# Minibinder design against a Corynebacterium bovis DUF222 protein

A loop glutamate, the first of four in a row, is the most distinctive residue of this site on the DUF222 domain-containing protein from Corynebacterium bovis. Beside the acidic run lie a methionine, a tyrosine and a proline-rich loop. The binder is a helical miniprotein of 79 residues. None of these binders has been made or assayed, so every structure and outcome here is computed.

Target sequence, which may be one domain of the protein: MTDTPETPDTPDPDRTPRPPSTSASSPSAPAPDPRTAAEVTDAACDTFRDNLEAMATGSYLRPDDLELWEPPYPPSVVADADAAVRDLVSAGRTAVEQGTGTITLDLCDAVATAVARLRGISDAHGGAVLEEEEIADVTAVLAALSDETGADGEVVLTHAETLLDEE

Starting binder: LLEEFRRFLKAAERAYDAALDVIEAALLARAARLPSSAEREAAEEEIVRNVYFTRKDIRNKLRIVEQRFEGLLEILEGQ

Structure prediction before any mutation:
Amino acid sequence: MTDTPETPDTPDPDRTPRPPSTSASSPSAPAPDPRTAAEVTDAACDTFRDNLEAMATGSYLRPDDLELWEPPYPPSVVADADAAVRDLVSAGRTAVEQGTGTITLDLCDAVATAVARLRGISDAHGGAVLEEEEIADVTAVLAALSDETGADGEVVLTHAETLLDEE
Amino acid sequence: LLEEFRRFLKAAERAYDAALDVIEAALLARAARLPSSAEREAAEEEIVRNVYFTRKDIRNKLRIVEQRFEGLLEILEGQ
């Protein structure tokens, strides 16, 4: 008899995007992720960029709804935000290649730079570029980059959370 | 007056967020009943994507309304 309390936890207030796959054990033995760690990081970067581009262009809308849509920022903002995240990833990869032995600290420094850039871009557009959704997408990039580089993901993500909660 | 309007817009945003959370949970529960894992995964991805952009779209619309009301007040007070 499993006496584990079946009472569900209160709703998860910090889980904006919630991938449902975490609730399912892999019942069909889903294939191991065939991607390299670097491909996982790059895919997370693509997700951040593509979501911003969808907001900038309205590509998530039905064609009829697009006529009434007003973008929160122009496409050039997407390019600037993408560059901030790509520079973060590049800095982490460079730090590994140089063998400094301080990869977790190097990532934390790169995160501080990227968050400052993203916040500056977002503040110029009413905060629209760095809302809960973008924070989650950037957090996924950092988790993937930490796994790729061997950094301490808990330390990196905690540092990022502190910076992103600053106002 | 503007402060009151901003408070109402934030309350509206919170209400939309709460409604979207309930809708997402209900839709995901329905998706979990789909017969194949491929259908479940596809439905879940579509639901999450739609809620993601709807939440941001509502926020953007509320921001635009606030900016337009602020602009109208500036015109009326500048006259």

In the starting model, the binder meets the target through helix 2. Each mutant is compared with the parent sequence, meaning the best design up to that point. Mutations always refer to the binder.

## The acidic run and the middle of helix 2

R63I is strongly disfavored by the calculation. In the parent sequence, binder R63 lies against target G126 and A128, hydrogen bonds to the G126 backbone and forms a salt bridge with target E131. Isoleucine is short, branched and nonpolar, so it can supply neither the charge nor the hydrogen bond. The mutant has no reliable predicted placement on the target, and the importance of those interactions can only be inferred. R63 stays.

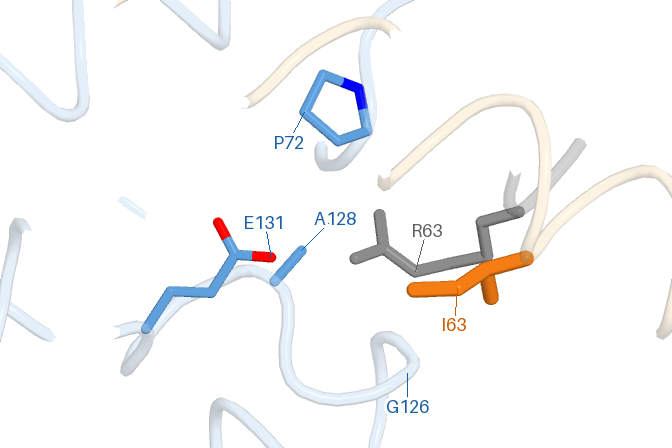
R63I near target P72, G126, A128 and E131, with the old side chain in gray, the new one in orange and the target's residues in blue. These views use one predicted model apiece and draw its polar contacts as dashes; only those that persist from model to model count as bonds in the text.

The calculation also strongly disfavors K56H. Binder K56 rests against target M55 and E133, and its amino group forms salt bridges with E131, E133 and E134. Histidine has less reach and is mostly uncharged at neutral pH, which probably makes it a poor partner for clustered carboxylates. No dependable pose emerges for this mutant, and the lysine is retained.

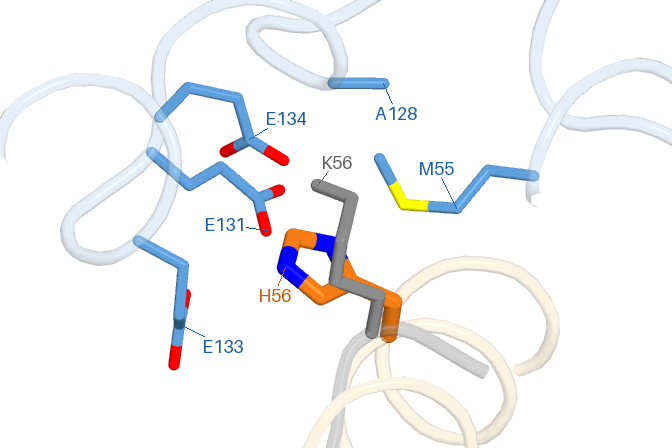
K56H with target M55, A128, E131, E133 and E134.

R59K is favored by the calculation and becomes the parent sequence. The binder's arginine contacts target E131 and forms salt bridges with both E131 and E133. The lysine touches both glutamates but keeps only the bridge to E133, and the binder shifts on the target. In the new pose, binder K56 gains a hydrogen bond to the backbone of target A128 and closer contact with E134.

The shift has apparent costs, since binder R55 loses its salt bridge to target E133 and binder D17 comes near the like charge of target E132. One reading is that the smaller cationic group at position 59 lets K56 settle more fully into the acidic patch, and that this outweighs the losses.

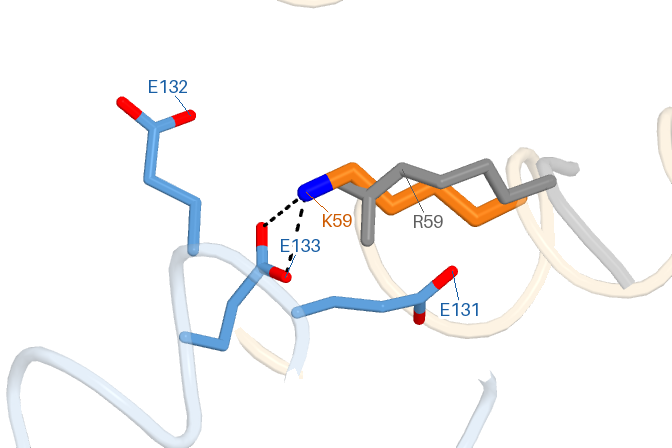
R59K beside target E131, E132 and E133.

## Helix 1 and the periphery of helix 2

A19E leaves the prediction essentially unchanged. Position 19 is on binder helix 1, and neither alanine nor glutamate makes a lasting contact with the target. An added negative charge might be expected to repel such an acidic site, but this one is apparently too far away to matter. The parent sequence keeps A19.

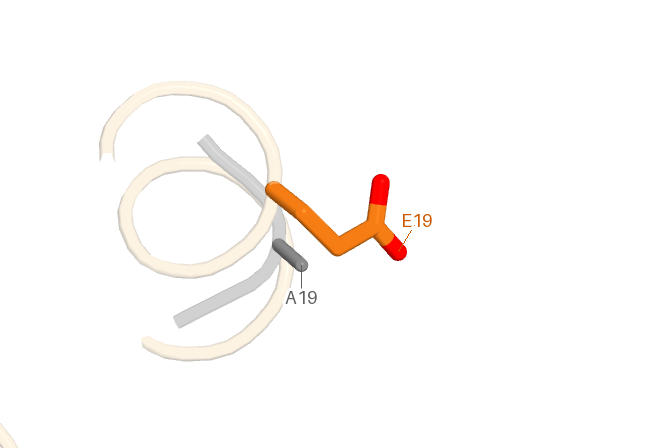
A19E, with no target residue close enough to be drawn.

Y16F is likewise neutral in the calculation. The mutation removes a hydroxyl from another helix 1 residue, and neither ring engages the target consistently. The pose moves, but without a clear benefit or penalty, so Y16 remains.

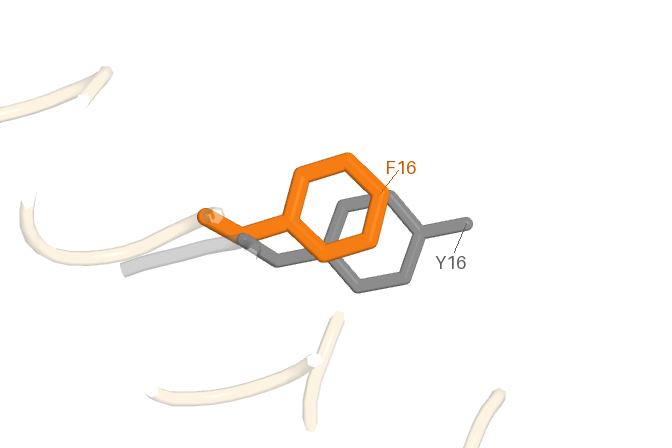
Y16F, which has no target residue near enough to show.

The calculation favors T54A, and it joins R59K in the parent sequence. Binder position 54 is on helix 2, yet neither threonine nor alanine has a persistent target contact, so the contacts do not explain the gain. Alanine suits a helix better than beta-branched threonine does, and it may steady the segment that presents F53 and K56. That explanation rests on general chemistry alone.

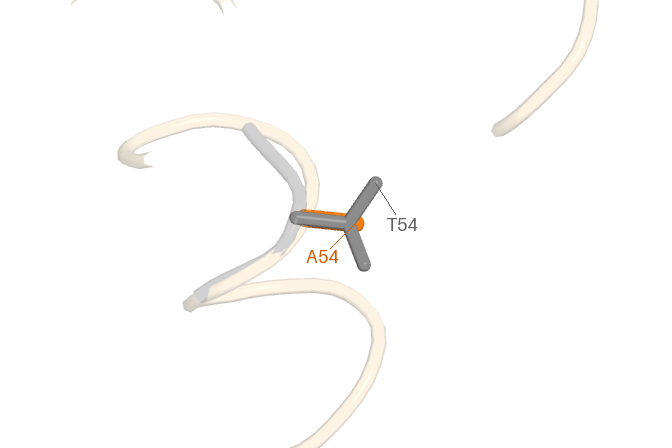
T54A, with no target residue within drawing distance.

## The patch around target M55 and Y60

F53Y is disfavored by the calculation. Binder F53 sits against target N51, A54, M55 and Y60, a largely nonpolar patch beside the glutamates. Tyrosine keeps the contacts with N51, A54 and Y60 and adds a hydrogen bond to N51, but it loses M55. Binder K56 also gives up its hydrogen bond to the target A128 backbone. Accommodating the hydroxyl may move the ring enough to cost more than the new bond returns. Phenylalanine is kept.

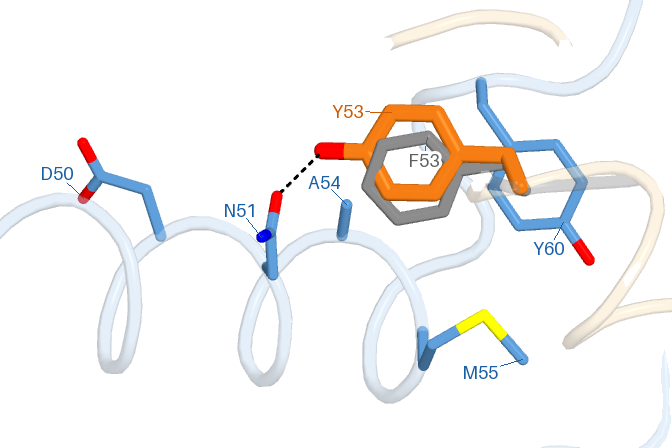
F53Y among target D50, N51, A54, M55 and Y60.

## The loops and the adjoining glutamates

R63W is disfavored relative to the parent sequence, in which binder R63 now contacts target G126 and A128 and bridges to E131. Tryptophan retains only the G126 contact, and binder K56 loses its salt bridge to target E133. A large ring seems unable to replace a flexible, charged side chain here, and the disturbance reaches other parts of the helix. The mutation is dropped.

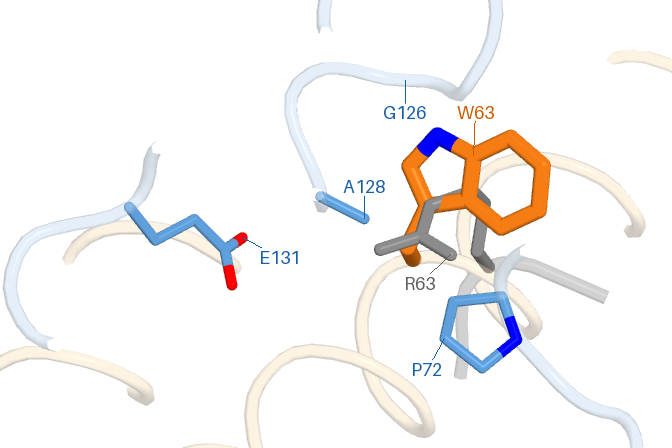
R63W next to target P72, G126, A128 and E131.

N60Q makes little difference to the calculation. Binder N60 hydrogen bonds to the backbone of target E70 and lies against P72. Glutamine, with the same amide on a longer side chain, preserves both interactions and also reaches target W69. Meanwhile, binder K56 loses its hydrogen bond to the target A128 backbone. The gain and loss may roughly cancel, and N60 stays in the parent sequence.

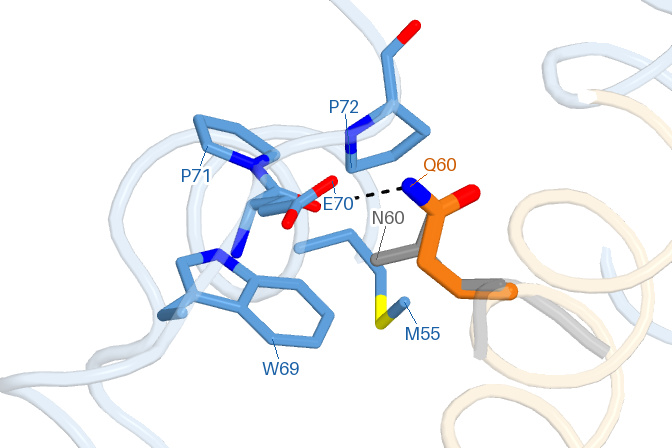
N60Q with target M55, W69, E70, P71 and P72.

The calculation disfavors R63Q. Glutamine only grazes target H125, G126 and A128, and it cannot reproduce the arginine's salt bridge to E131. As with tryptophan, the bridge between binder K56 and target E133 disappears too. Polarity alone therefore appears insufficient at position 63, which points to a need for charge, reach or both. Arginine remains.

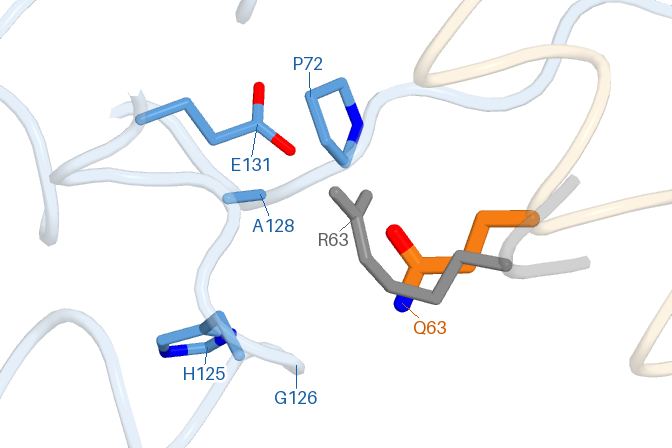
R63Q near target P72, H125, G126, A128 and E131.

K56L is heavily disfavored by the calculation. In the parent sequence, binder K56 lies along target M55, E133 and E134, hydrogen bonds to the A128 backbone and pairs with the charges of E131, E133 and E134. Leucine could in principle cover the methionine, but it offers nothing to the carboxylates or the backbone. The mutant cannot be placed with confidence and is rejected. As with histidine, the missing positive charge is the likely cause.

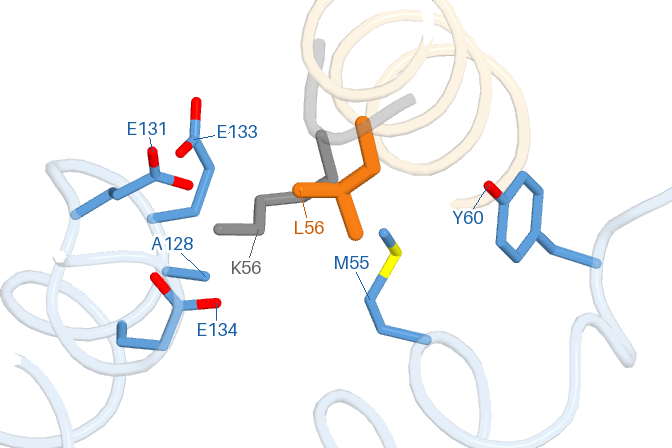
K56L, laid onto the parent's pose, with target M55, Y60, A128, E131, E133 and E134.

The calculation disfavors N60M by a wide margin. Methionine lacks the amide with which binder N60 hydrogen bonds to the target E70 backbone, and it merely brushes target Y60, W69, E70 and P72. The pose shifts. Binder D57 loses both its hydrogen bond and its packing with target Y60, and binder R63 comes away from target G126. Since glutamine is tolerated, extra length alone is unlikely to be the problem, and the amide may help hold the helix in register. N60 is retained.

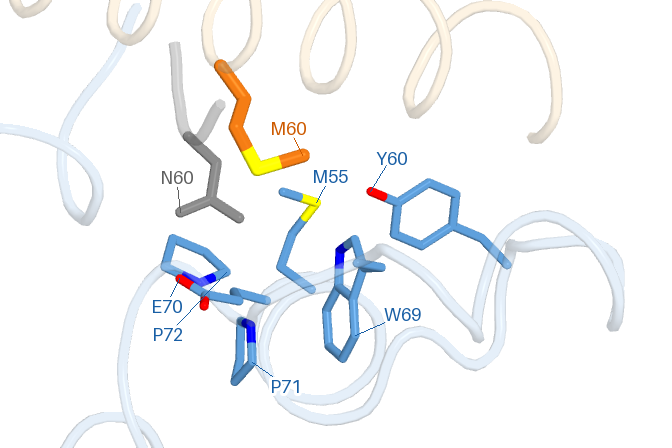
N60M among target M55, Y60, W69, E70, P71 and P72.

K56E, too, is strongly disfavored. It puts a negative charge where the binder's lysine pairs with target E131, E133 and E134, and it removes the donor for the A128 backbone. No trustworthy pose is obtained, and the lysine stays. Repulsion is plausible, but histidine and leucine fall into the same range without it, so losing the cation may be enough.

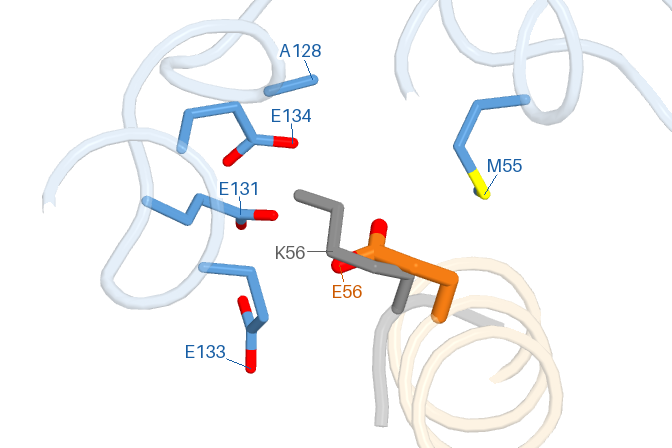
K56E, superimposed on the parent's pose, beside target M55, A128, E131, E133 and E134.

N60I is sharply disfavored by the calculation and is not carried forward. Isoleucine is close to asparagine in size and might cover target P72, but its side chain cannot hydrogen bond to the E70 backbone. The mutant has no well-defined placement from which to read new contacts. Taken with methionine and glutamine, it suggests that binder position 60 needs a hydrogen-bonding group more than nonpolar surface.

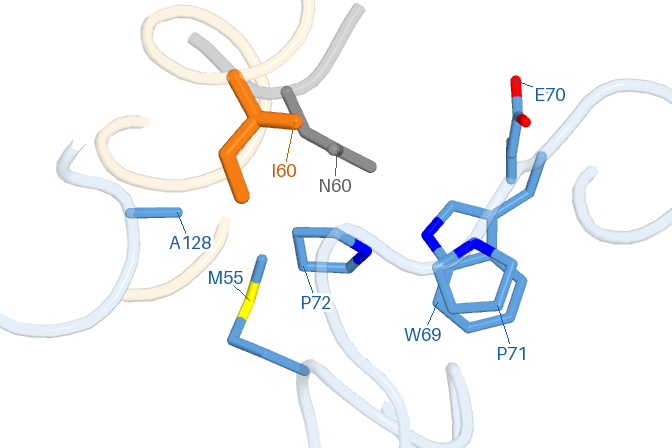
N60I with target M55, W69, E70, P71, P72 and A128.

For I64Y, the calculation shows no clear preference. Binder I64 leans on target E70, and tyrosine does the same, although the salt bridge from binder R68 to E70 is lost. This end of the interface seems able to accept a larger residue, and that bridge may contribute little. The parent sequence keeps I64.

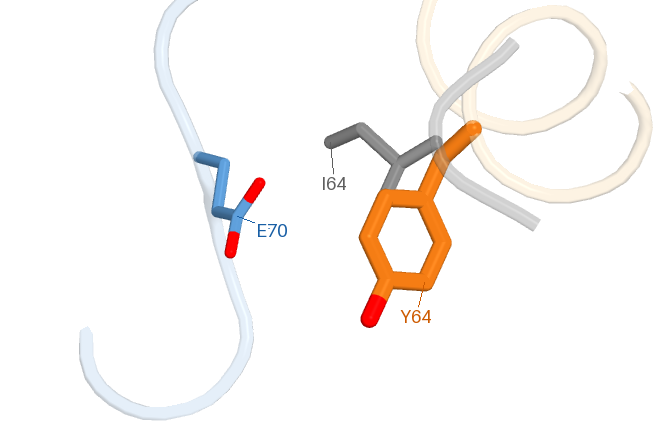
I64Y against target E70.

R63F is disfavored by the calculation, and arginine is kept. Like tryptophan, phenylalanine touches target G126 but loses the A128 contact and the E131 salt bridge, while binder K56 again loses its bridge to target E133. Isoleucine, tryptophan, glutamine and phenylalanine differ widely in shape, but all lack a positive charge. That shared absence is the simplest explanation for their results.

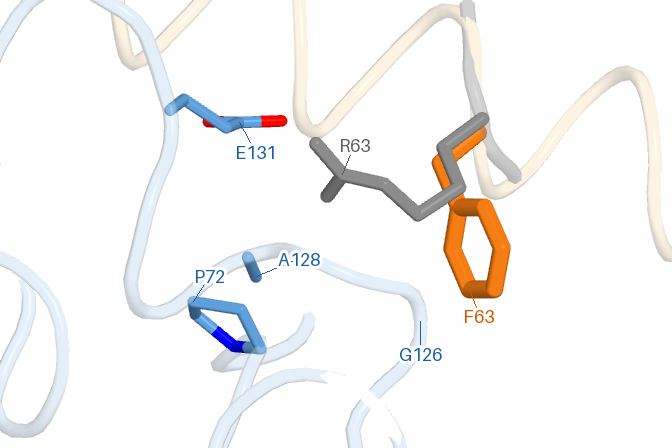
R63F beside target P72, G126, A128 and E131.

## The whole interface

The best design overall is T54A/R59K. The calculation favors it strongly over the starting binder, and its interface is predicted with confidence.

Final binder: LLEEFRRFLKAAERAYDAALDVIEAALLARAARLPSSAEREAAEEEIVRNVYFARKDIKNKLRIVEQRFEGLLEILEGQ

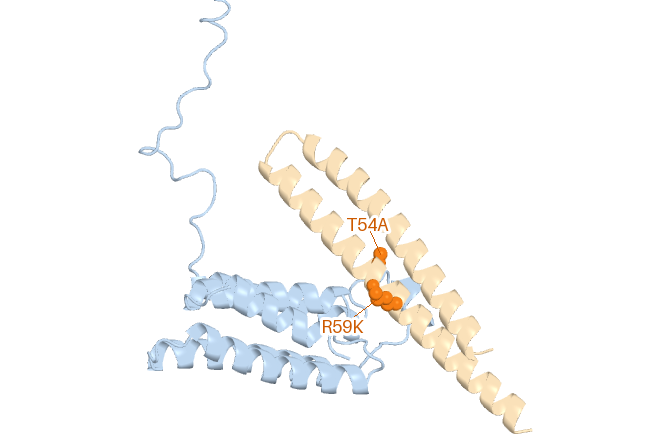
The final complex, with the target in pale blue, the binder in pale orange and the side chains changed by T54A/R59K as orange spheres.

The predictions favor a helix that presents long, positively charged side chains to target E131, E133 and E134. Lysine at binder position 56 is central, with arginine at 63 pairing with E131 and lysine preferred to arginine at 59. Beside these charges, the predictions favor an amide at 60, either asparagine or glutamine, for the target E70 backbone, and phenylalanine over tyrosine at 53 for the patch around target M55.

Binder Y52 hydrogen bonds to target N51 and D137, and binder D57 to target Y60, but neither position is varied, so their importance is untested. Away from the contacts, alanine is preferred to threonine at 54, while positions 16, 19 and 64 tolerate the substitutions tried. For predicted binding, the changes to avoid are removing or reversing the charge at 56, placing an uncharged residue at 63, making 60 nonpolar and adding a hydroxyl to the ring at 53.